A cysteine sat in the middle of the site, on a strand of the target, a bacterial head decoration protein. Around it lay an isoleucine, a tyrosine, two glycines and several asparagines. The binder was a helical minibinder of 86 residues.

Target sequence: MINAINCIYTDATLRIATKGTVKAGTVLGEITAANVLAPYKSDAEDGSEIPSYILVNDVENTTDSSLDVQNVRVIACGQVDGDALVFAKSGDTVDVIKTTLKNNGILVMNVQKGIGD

Starting design: SNWREYYLETLKNNKKLMKSLVREFAKVHSEKEGEEILRRFLRKVEEAVEIGEKEYMEKSILELKEEMNALRRRIAELREERRRAQ

Predicted starting complex, target first:
Amino acid sequence: MINAINCIYTDATLRIATKGTVKAGTVLGEITAANVLAPYKSDAEDGSEIPSYILVNDVENTTDSSLDVQNVRVIACGQVDGDALVFAKSGDTVDVIKTTLKNNGILVMNVQKGIGD
Amino acid sequence: SNWREYYLETLKNNKKLMKSLVREFAKVHSEKEGEEILRRFLRKVEEAVEIGEKEYMEKSILELKEEMNALRRRIAELREERRRAQ
Repeated sequence: MINAINCIYTDATLRIATKGTVKAGTVLGEITAANVLAPYKSDAEDGSEIPSYILVNDVENTTDSSLDVQNVRVIACGQVDGDALVFAKSGDTVDVIKTTLKNNGILVMNVQKGIGD
Repeated sequence: SNWREYYLETLKNNKKLMKSLVREFAKVHSEKEGEEILRRFLRKVEEAVEIGEKEYMEKSILELKEEMNALRRRIAELREERRRAQ
């Protein structure tokens, strides 16, 4: 479970291109032509380079080919701990996408001083 | 409150994002239709803020996100149609 507050959840279809597990907390974007979500990758050109959702639970592709997993719960809007976010592409970082996520309703929260002011 | 301030900020950012999408739509289709799409979107934002109830704002935010996704898909389709016609 990721650390998040004021979350609005929805269900979506997640495309997992290869065998393996997409971990809870993974940043997701929409593949626009297919109307499905996929792990965000900064170098994508299919729409998933626009981070817009966060995965709530681990989701597994047990097959040797691409799998579209239906009814996957995602955060559509919410305040999330940046340290809990997971990136599918090595080298992608939260700092690069904070503003885009915020525009899409996801506020990345870092460690706060003075909680409870 | 925490949720209200956050949802208001989210709606504000959704307006900014939708304005950008409408600009892209105008490039591949119609500025007039884009302005109409934006006007309807902004009216929904105003209604959500005016009502101000948590569940209504949450429903509105999801609906508006789905509308923005739908416009992205429409833009992609229009770009593909223009490419094939060339």

Every statement about binding here came from a prediction of the interface, with structures and outcomes alike computed rather than measured.

The starting design met the target with two helices. On helix 1, Tyr6 lay against the target's Asn6, Cys77, Gly78, Gln79 and Leu107, while binder Tyr7 and Thr10 touched target Ile8 and Cys77, respectively. On helix 3, Glu58, Ile61 and Leu62 gathered around target Ile8, and the binder's Lys65, Asn69 and Arg73 made polar contacts farther along. Each variant was built on the incumbent, the best design up to that point, and compared with it. All substitutions were in the binder.

## Variant 1: E58F

E58F was expected to be a far weaker binder than the starting design. The helix 3 glutamate had rested against target Ile8, and with phenylalanine there the binder could not be placed reliably. An aromatic ring might seem a natural partner for isoleucine, but it may have been too bulky, or the lost carboxylate may have mattered.

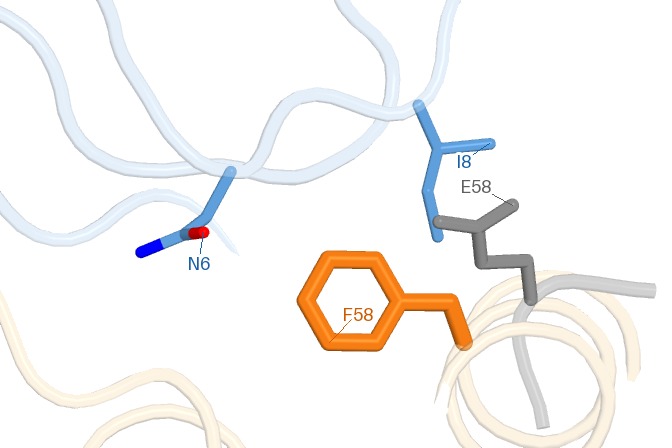
E58F beside target Asn6 and Ile8, with the old side chain in gray, the new one in orange and target residues in blue. Dashes in these pictures mark polar contacts in a single prediction; the text counts only contacts that most of the models share.

## Variant 2: E58D

E58D underperformed the starting design in silico by a wide margin, and no dependable binding geometry emerged. Aspartate kept the charge but was one methylene shorter, so charge alone was not enough. Glutamate's length may have been needed to reach target Ile8 while holding the carboxylate out in solvent.

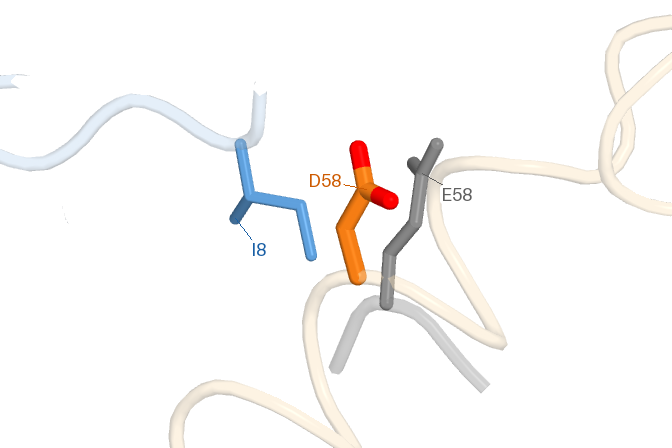
E58D next to target Ile8.

## Variant 3: L17Y

L17Y was predicted to stabilize the complex and became the incumbent. On helix 1, leucine had only grazed target Asn103 and Asn104, whereas tyrosine settled against Asn103. The longer side chain probably closed a gap, offering a flat ring to the asparagine. The gain came even though binder Leu62 lost contact with target Thr10.

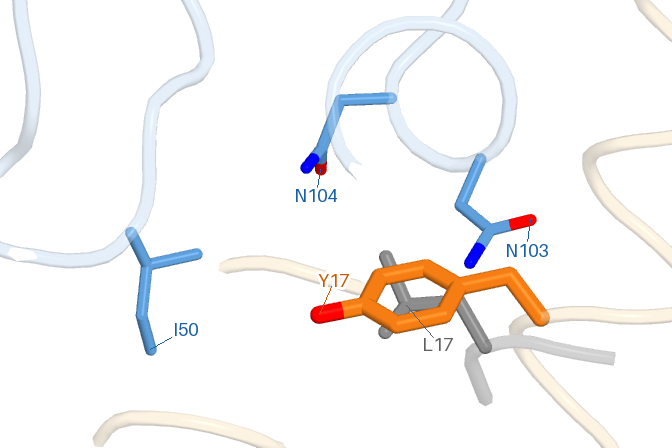
L17Y with target Ile50, Asn103 and Asn104.

## Variant 4: R72E

R72E was predicted to destabilize the complex severely. The helix 3 arginine had formed a hydrogen bond to target Asn104, and the variant had no trustworthy pose. Glutamate removed a long hydrogen-bond donor and reversed the charge in the neighbourhood of target Glu30, so repulsion was a plausible contributor.

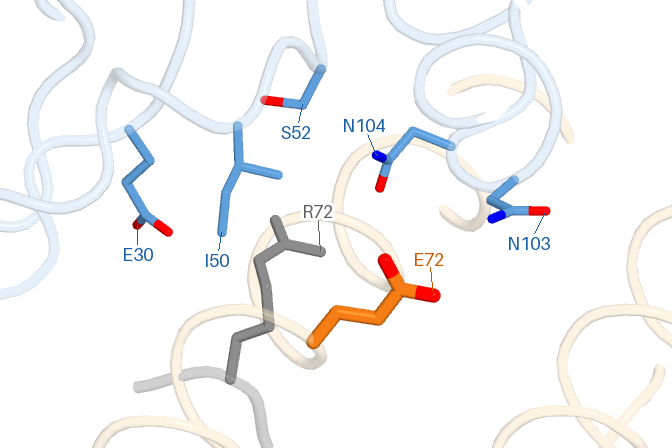
R72E laid onto the earlier design's pose, near target Glu30, Ile50, Ser52, Asn103 and Asn104.

## Variant 5: Y17N

Y17N roughly matched the incumbent in silico, and Tyr17 stayed. Asparagine traded the ring's packing for a hydrogen bond to the backbone of target Asn103. Elsewhere, binder Tyr7 replaced Tyr6 against target Asn6, binder Leu62 regained target Thr10, and binder Asn13 left target Lys102. Taken with leucine, this suggested that engaging Asn103 was what counted, by either packing or hydrogen bonding.

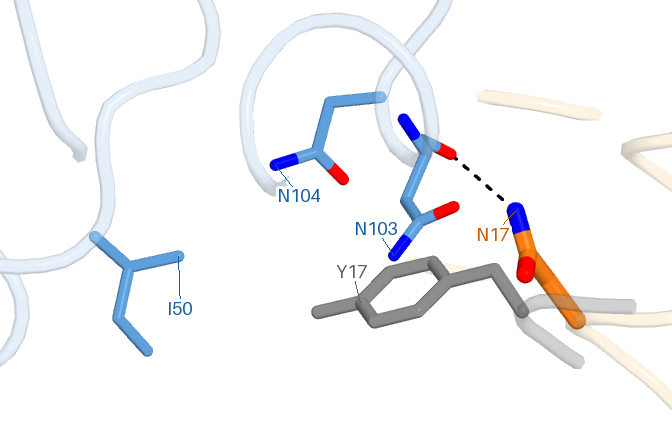
Y17N with target Ile50, Asn103 and Asn104.

## Variant 6: E9I

With E9I, the predicted stability of the complex was essentially unchanged, and the substitution was not kept. Binder Glu9 had formed a salt bridge with target Lys102 in the starting model, but in the incumbent it merely brushed target Leu107. Isoleucine did the same, consistent with a tolerant position at the rim of the interface.

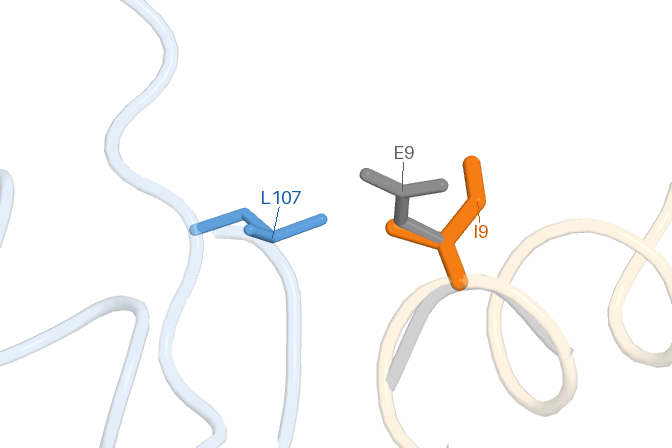
E9I near target Leu107.

## Variant 7: I61F

I61F was expected to be a weaker binder than the incumbent. The helix 3 isoleucine had spanned target Ile8 and Cys77, while phenylalanine kept only Ile8. Both side chains were hydrophobic, so shape was the likely difference: a compact branched group could fit between two partners where a rigid ring apparently could not.

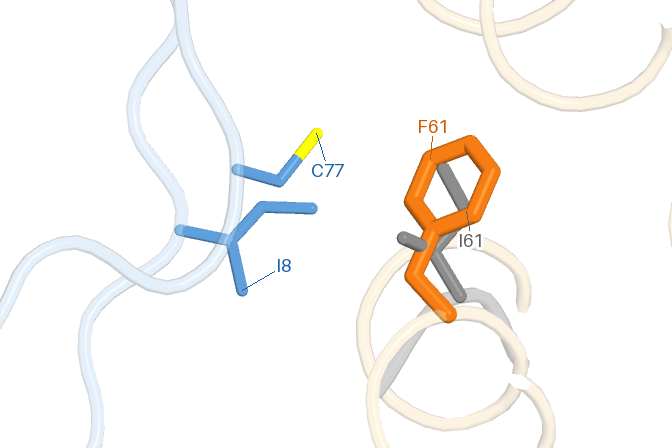
I61F with target Ile8 and Cys77.

## Variant 8: Y7E

Y7E underperformed the incumbent in silico. The helix 1 tyrosine had leaned on target Ile8, but glutamate found no lasting partner, and the hydrogen bond from binder Arg73 to target Asn35 also disappeared. A smaller, charged side chain was probably poor cover for this face of the isoleucine.

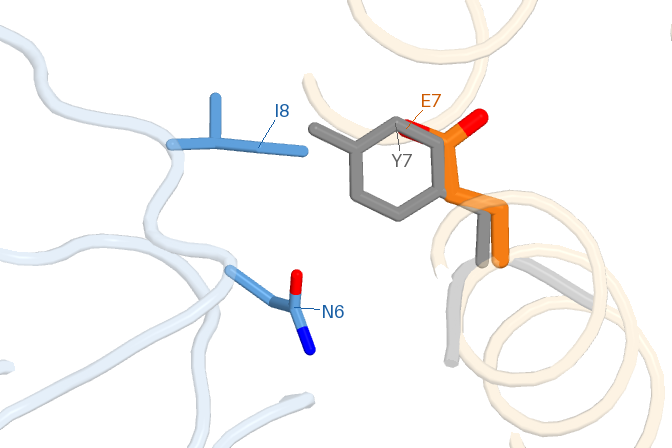
Y7E beside target Asn6 and Ile8.

## Variant 9: K65W

A large destabilization of the complex was predicted for K65W. The helix 3 lysine had donated hydrogen bonds to the backbone of target Ser52, Ala76 and Asn104 while lying along Tyr53 and Ala76. With tryptophan, the binder's placement became uncertain. An ammonium group on a slender chain suits a cluster of backbone carbonyls, and a broad indole presumably could neither enter nor satisfy it.

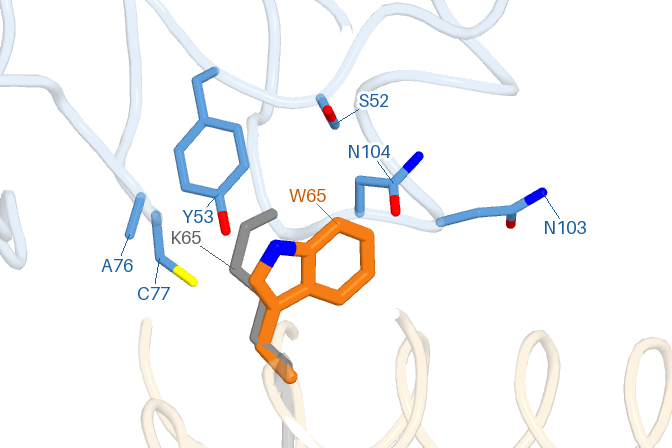
K65W laid onto the earlier design's pose, among target Ser52, Tyr53, Ala76, Cys77, Asn103 and Asn104.

## Variant 10: E58L

E58L was expected to be a much weaker binder, and its model did not settle into a credible complex. Leucine should have been able to replace simple packing against target Ile8. After phenylalanine, aspartate and leucine had all fared badly, the position seemed to need glutamate's length and polarity together. The Ile8 contact alone did not explain such sensitivity.

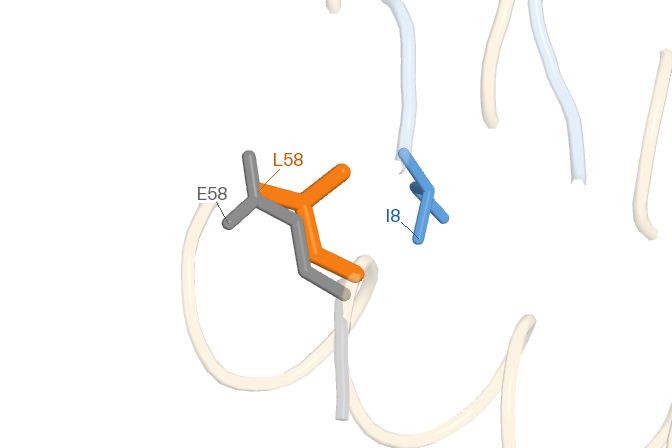
E58L next to target Ile8.

## Variant 11: K65A

In silico, K65A fell far short of the incumbent and yielded no reliable pose. Alanine could not reach the backbone of target Ser52, Ala76 and Asn104 as lysine had. Since a small replacement was as unwelcome as a large one, the loss of lysine's own interactions was a better explanation than crowding alone.

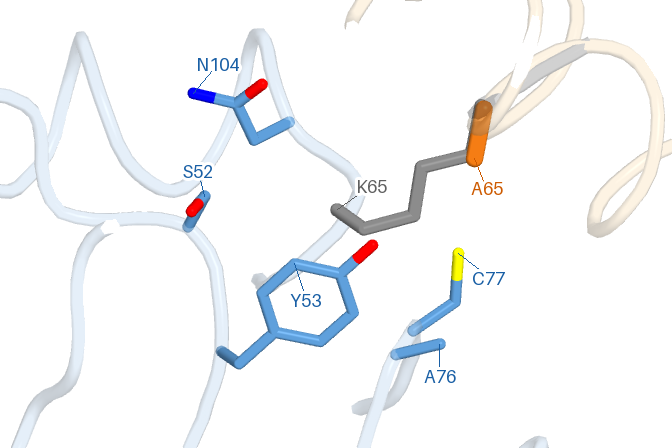
K65A laid onto the earlier design's pose, with target Ser52, Tyr53, Ala76, Cys77 and Asn104.

## Variant 12: Y6F

Y6F outperformed the incumbent in silico and was carried forward, giving Y6F+L17Y. Phenylalanine stayed against target Cys77, Gly78, Gln79 and Leu107. It gave up the contact with target Asn6 and the tyrosine's hydrogen bonds to the backbone of Gly78 and Gly105. Those bonds may not have repaid the cost of stripping water from the hydroxyl, leaving the plain ring better suited to this patch.

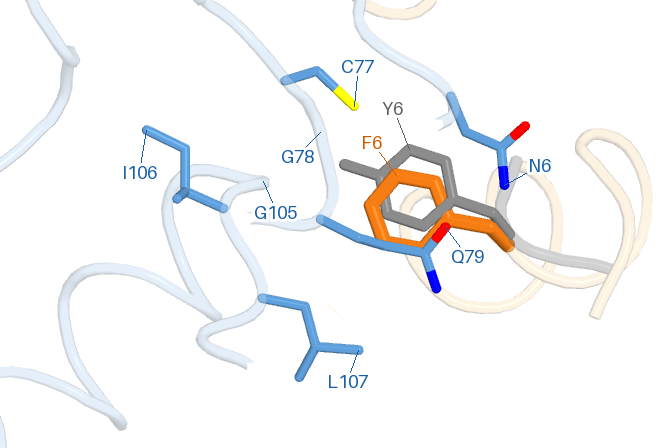
Y6F among target Asn6, Cys77, Gly78, Gln79, Gly105, Ile106 and Leu107.

## Variant 13: T10F

T10F was predicted to destabilize the complex greatly. The helix 1 threonine had made only glancing contact with target Cys77 and Gly105. Phenylalanine pressed against both and against Asn104, while binder Asn13 lost target Lys102. More contact at one position did not mean a better fit, perhaps because the ring disturbed the seating of the helix.

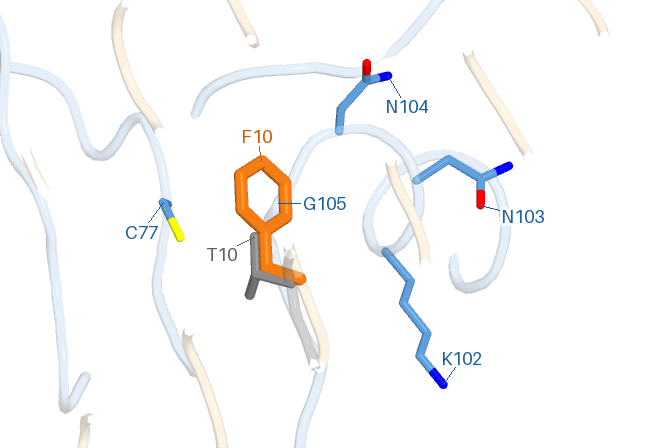
T10F with target Cys77, Lys102, Asn103, Asn104 and Gly105.

## Variant 14: R72S

A far weaker binder was expected from R72S. Arginine had lain against target Ile50 and hydrogen-bonded to Asn104, whereas serine held no persistent contact. Binder Asn13 also lost target Lys102, and binder Asn69 lost its hydrogen bond to target Tyr53. Because serine was neutral, repulsion could not be the whole story at this position, and arginine's reach and positive charge probably helped in their own right.

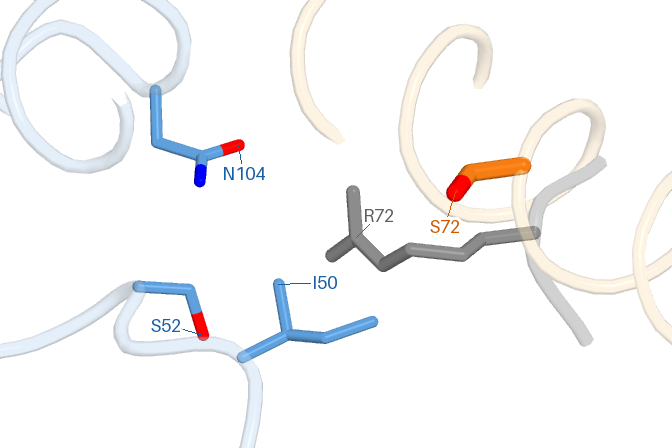
R72S near target Ile50, Ser52 and Asn104.

## Variant 15: Y7F

Y7F was expected to bind about as well as the incumbent, so Tyr7 was retained. Both rings covered target Asn6 and Ile8. Elsewhere, binder Arg72 exchanged its hydrogen bond to target Asn104 for a salt bridge with target Glu30. Set beside Y7E, the result implied that the ring did the work and the hydroxyl was dispensable.

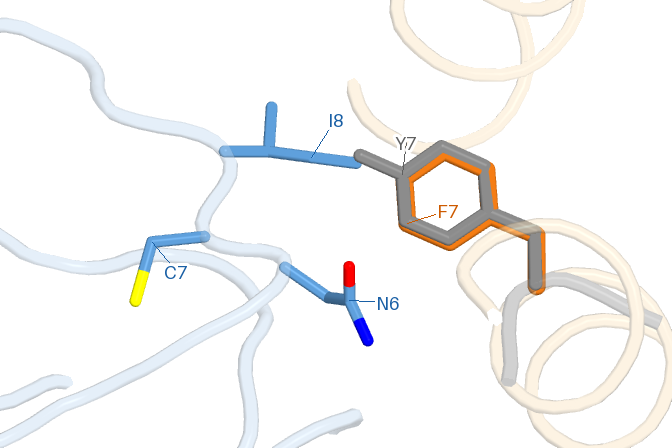
Y7F beside target Asn6, Cys7 and Ile8.

## Variant 16: N14F

N14F was expected to be a stronger binder, making Y6F+N14F+L17Y the incumbent. The helix 1 asparagine had scarcely reached target Asn103, while phenylalanine spread across Asn103, Asn104 and Gly105. The ring probably filled free space at the end of the target's helix, where glycine left the backbone accessible. Binder Arg72 lost its hydrogen bond to target Asn104, again suggesting that this bond was not its essential contribution.

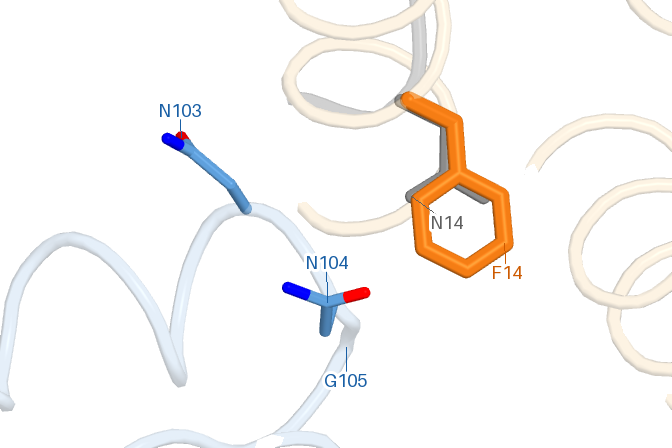
N14F with target Asn103, Asn104 and Gly105.

## Variant 17: T10M

T10M underperformed in silico and was dropped. Threonine had rested on target Cys77; methionine added target Gly105, and binder Glu9 gained a salt bridge with target Lys102. However, binder Phe6 lost target Cys77 and binder Phe14 lost target Asn103. As with T10F, a larger side chain seemed to gain its contacts at the expense of its neighbours.

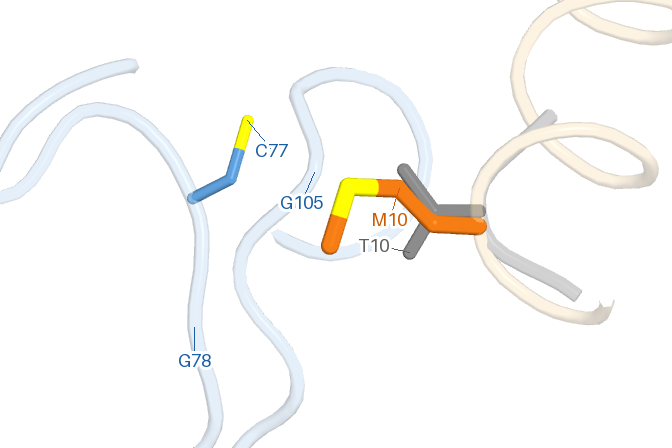
T10M with target Cys77, Gly78 and Gly105.

## The resulting design

The best design overall was Y6F+N14F+L17Y. It was expected to be a far stronger binder than the starting design, and its interface was predicted with confidence.

Final sequence: SNWREFYLETLKNFKKYMKSLVREFAKVHSEKEGEEILRRFLRKVEEAVEIGEKEYMEKSILELKEEMNALRRRIAELREERRRAQ

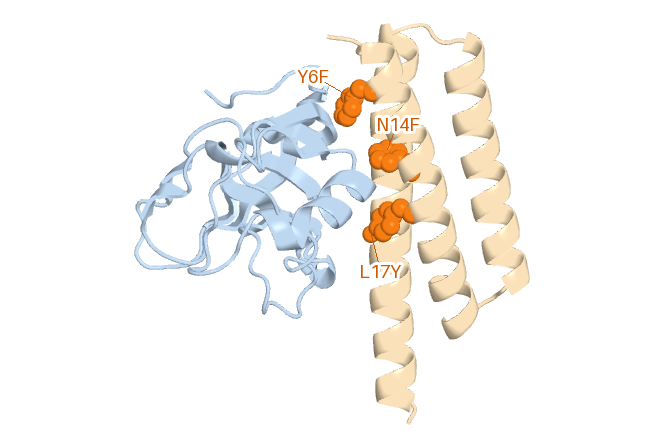
The whole final complex, with the target in pale blue, the binder in pale orange and the side chains that differ from the start as orange spheres.

## What the target wanted

On binder helix 1, the predictions favored a run of aromatic side chains. Phenylalanine was preferred to tyrosine at position 6, over target Cys77, Gly78, Gln79 and Leu107, and either ring served at position 7 against target Ile8. Phenylalanine at position 14 covered target Asn103 to Gly105, while position 17 could engage Asn103 through tyrosine or asparagine. Position 10 did best as the small threonine, and position 9 tolerated isoleucine.

On helix 3, they favored the original residues at every position tested: Glu58 beside target Ile8, the branched Ile61 between target Ile8 and Cys77, Lys65 among the target's backbone carbonyls, and the long, positive Arg72 near target Ile50 and Glu30. They argued against replacing binder Glu58, Lys65 or Arg72, adding bulk at positions 10 and 61, or trading the ring at position 7 for an acid.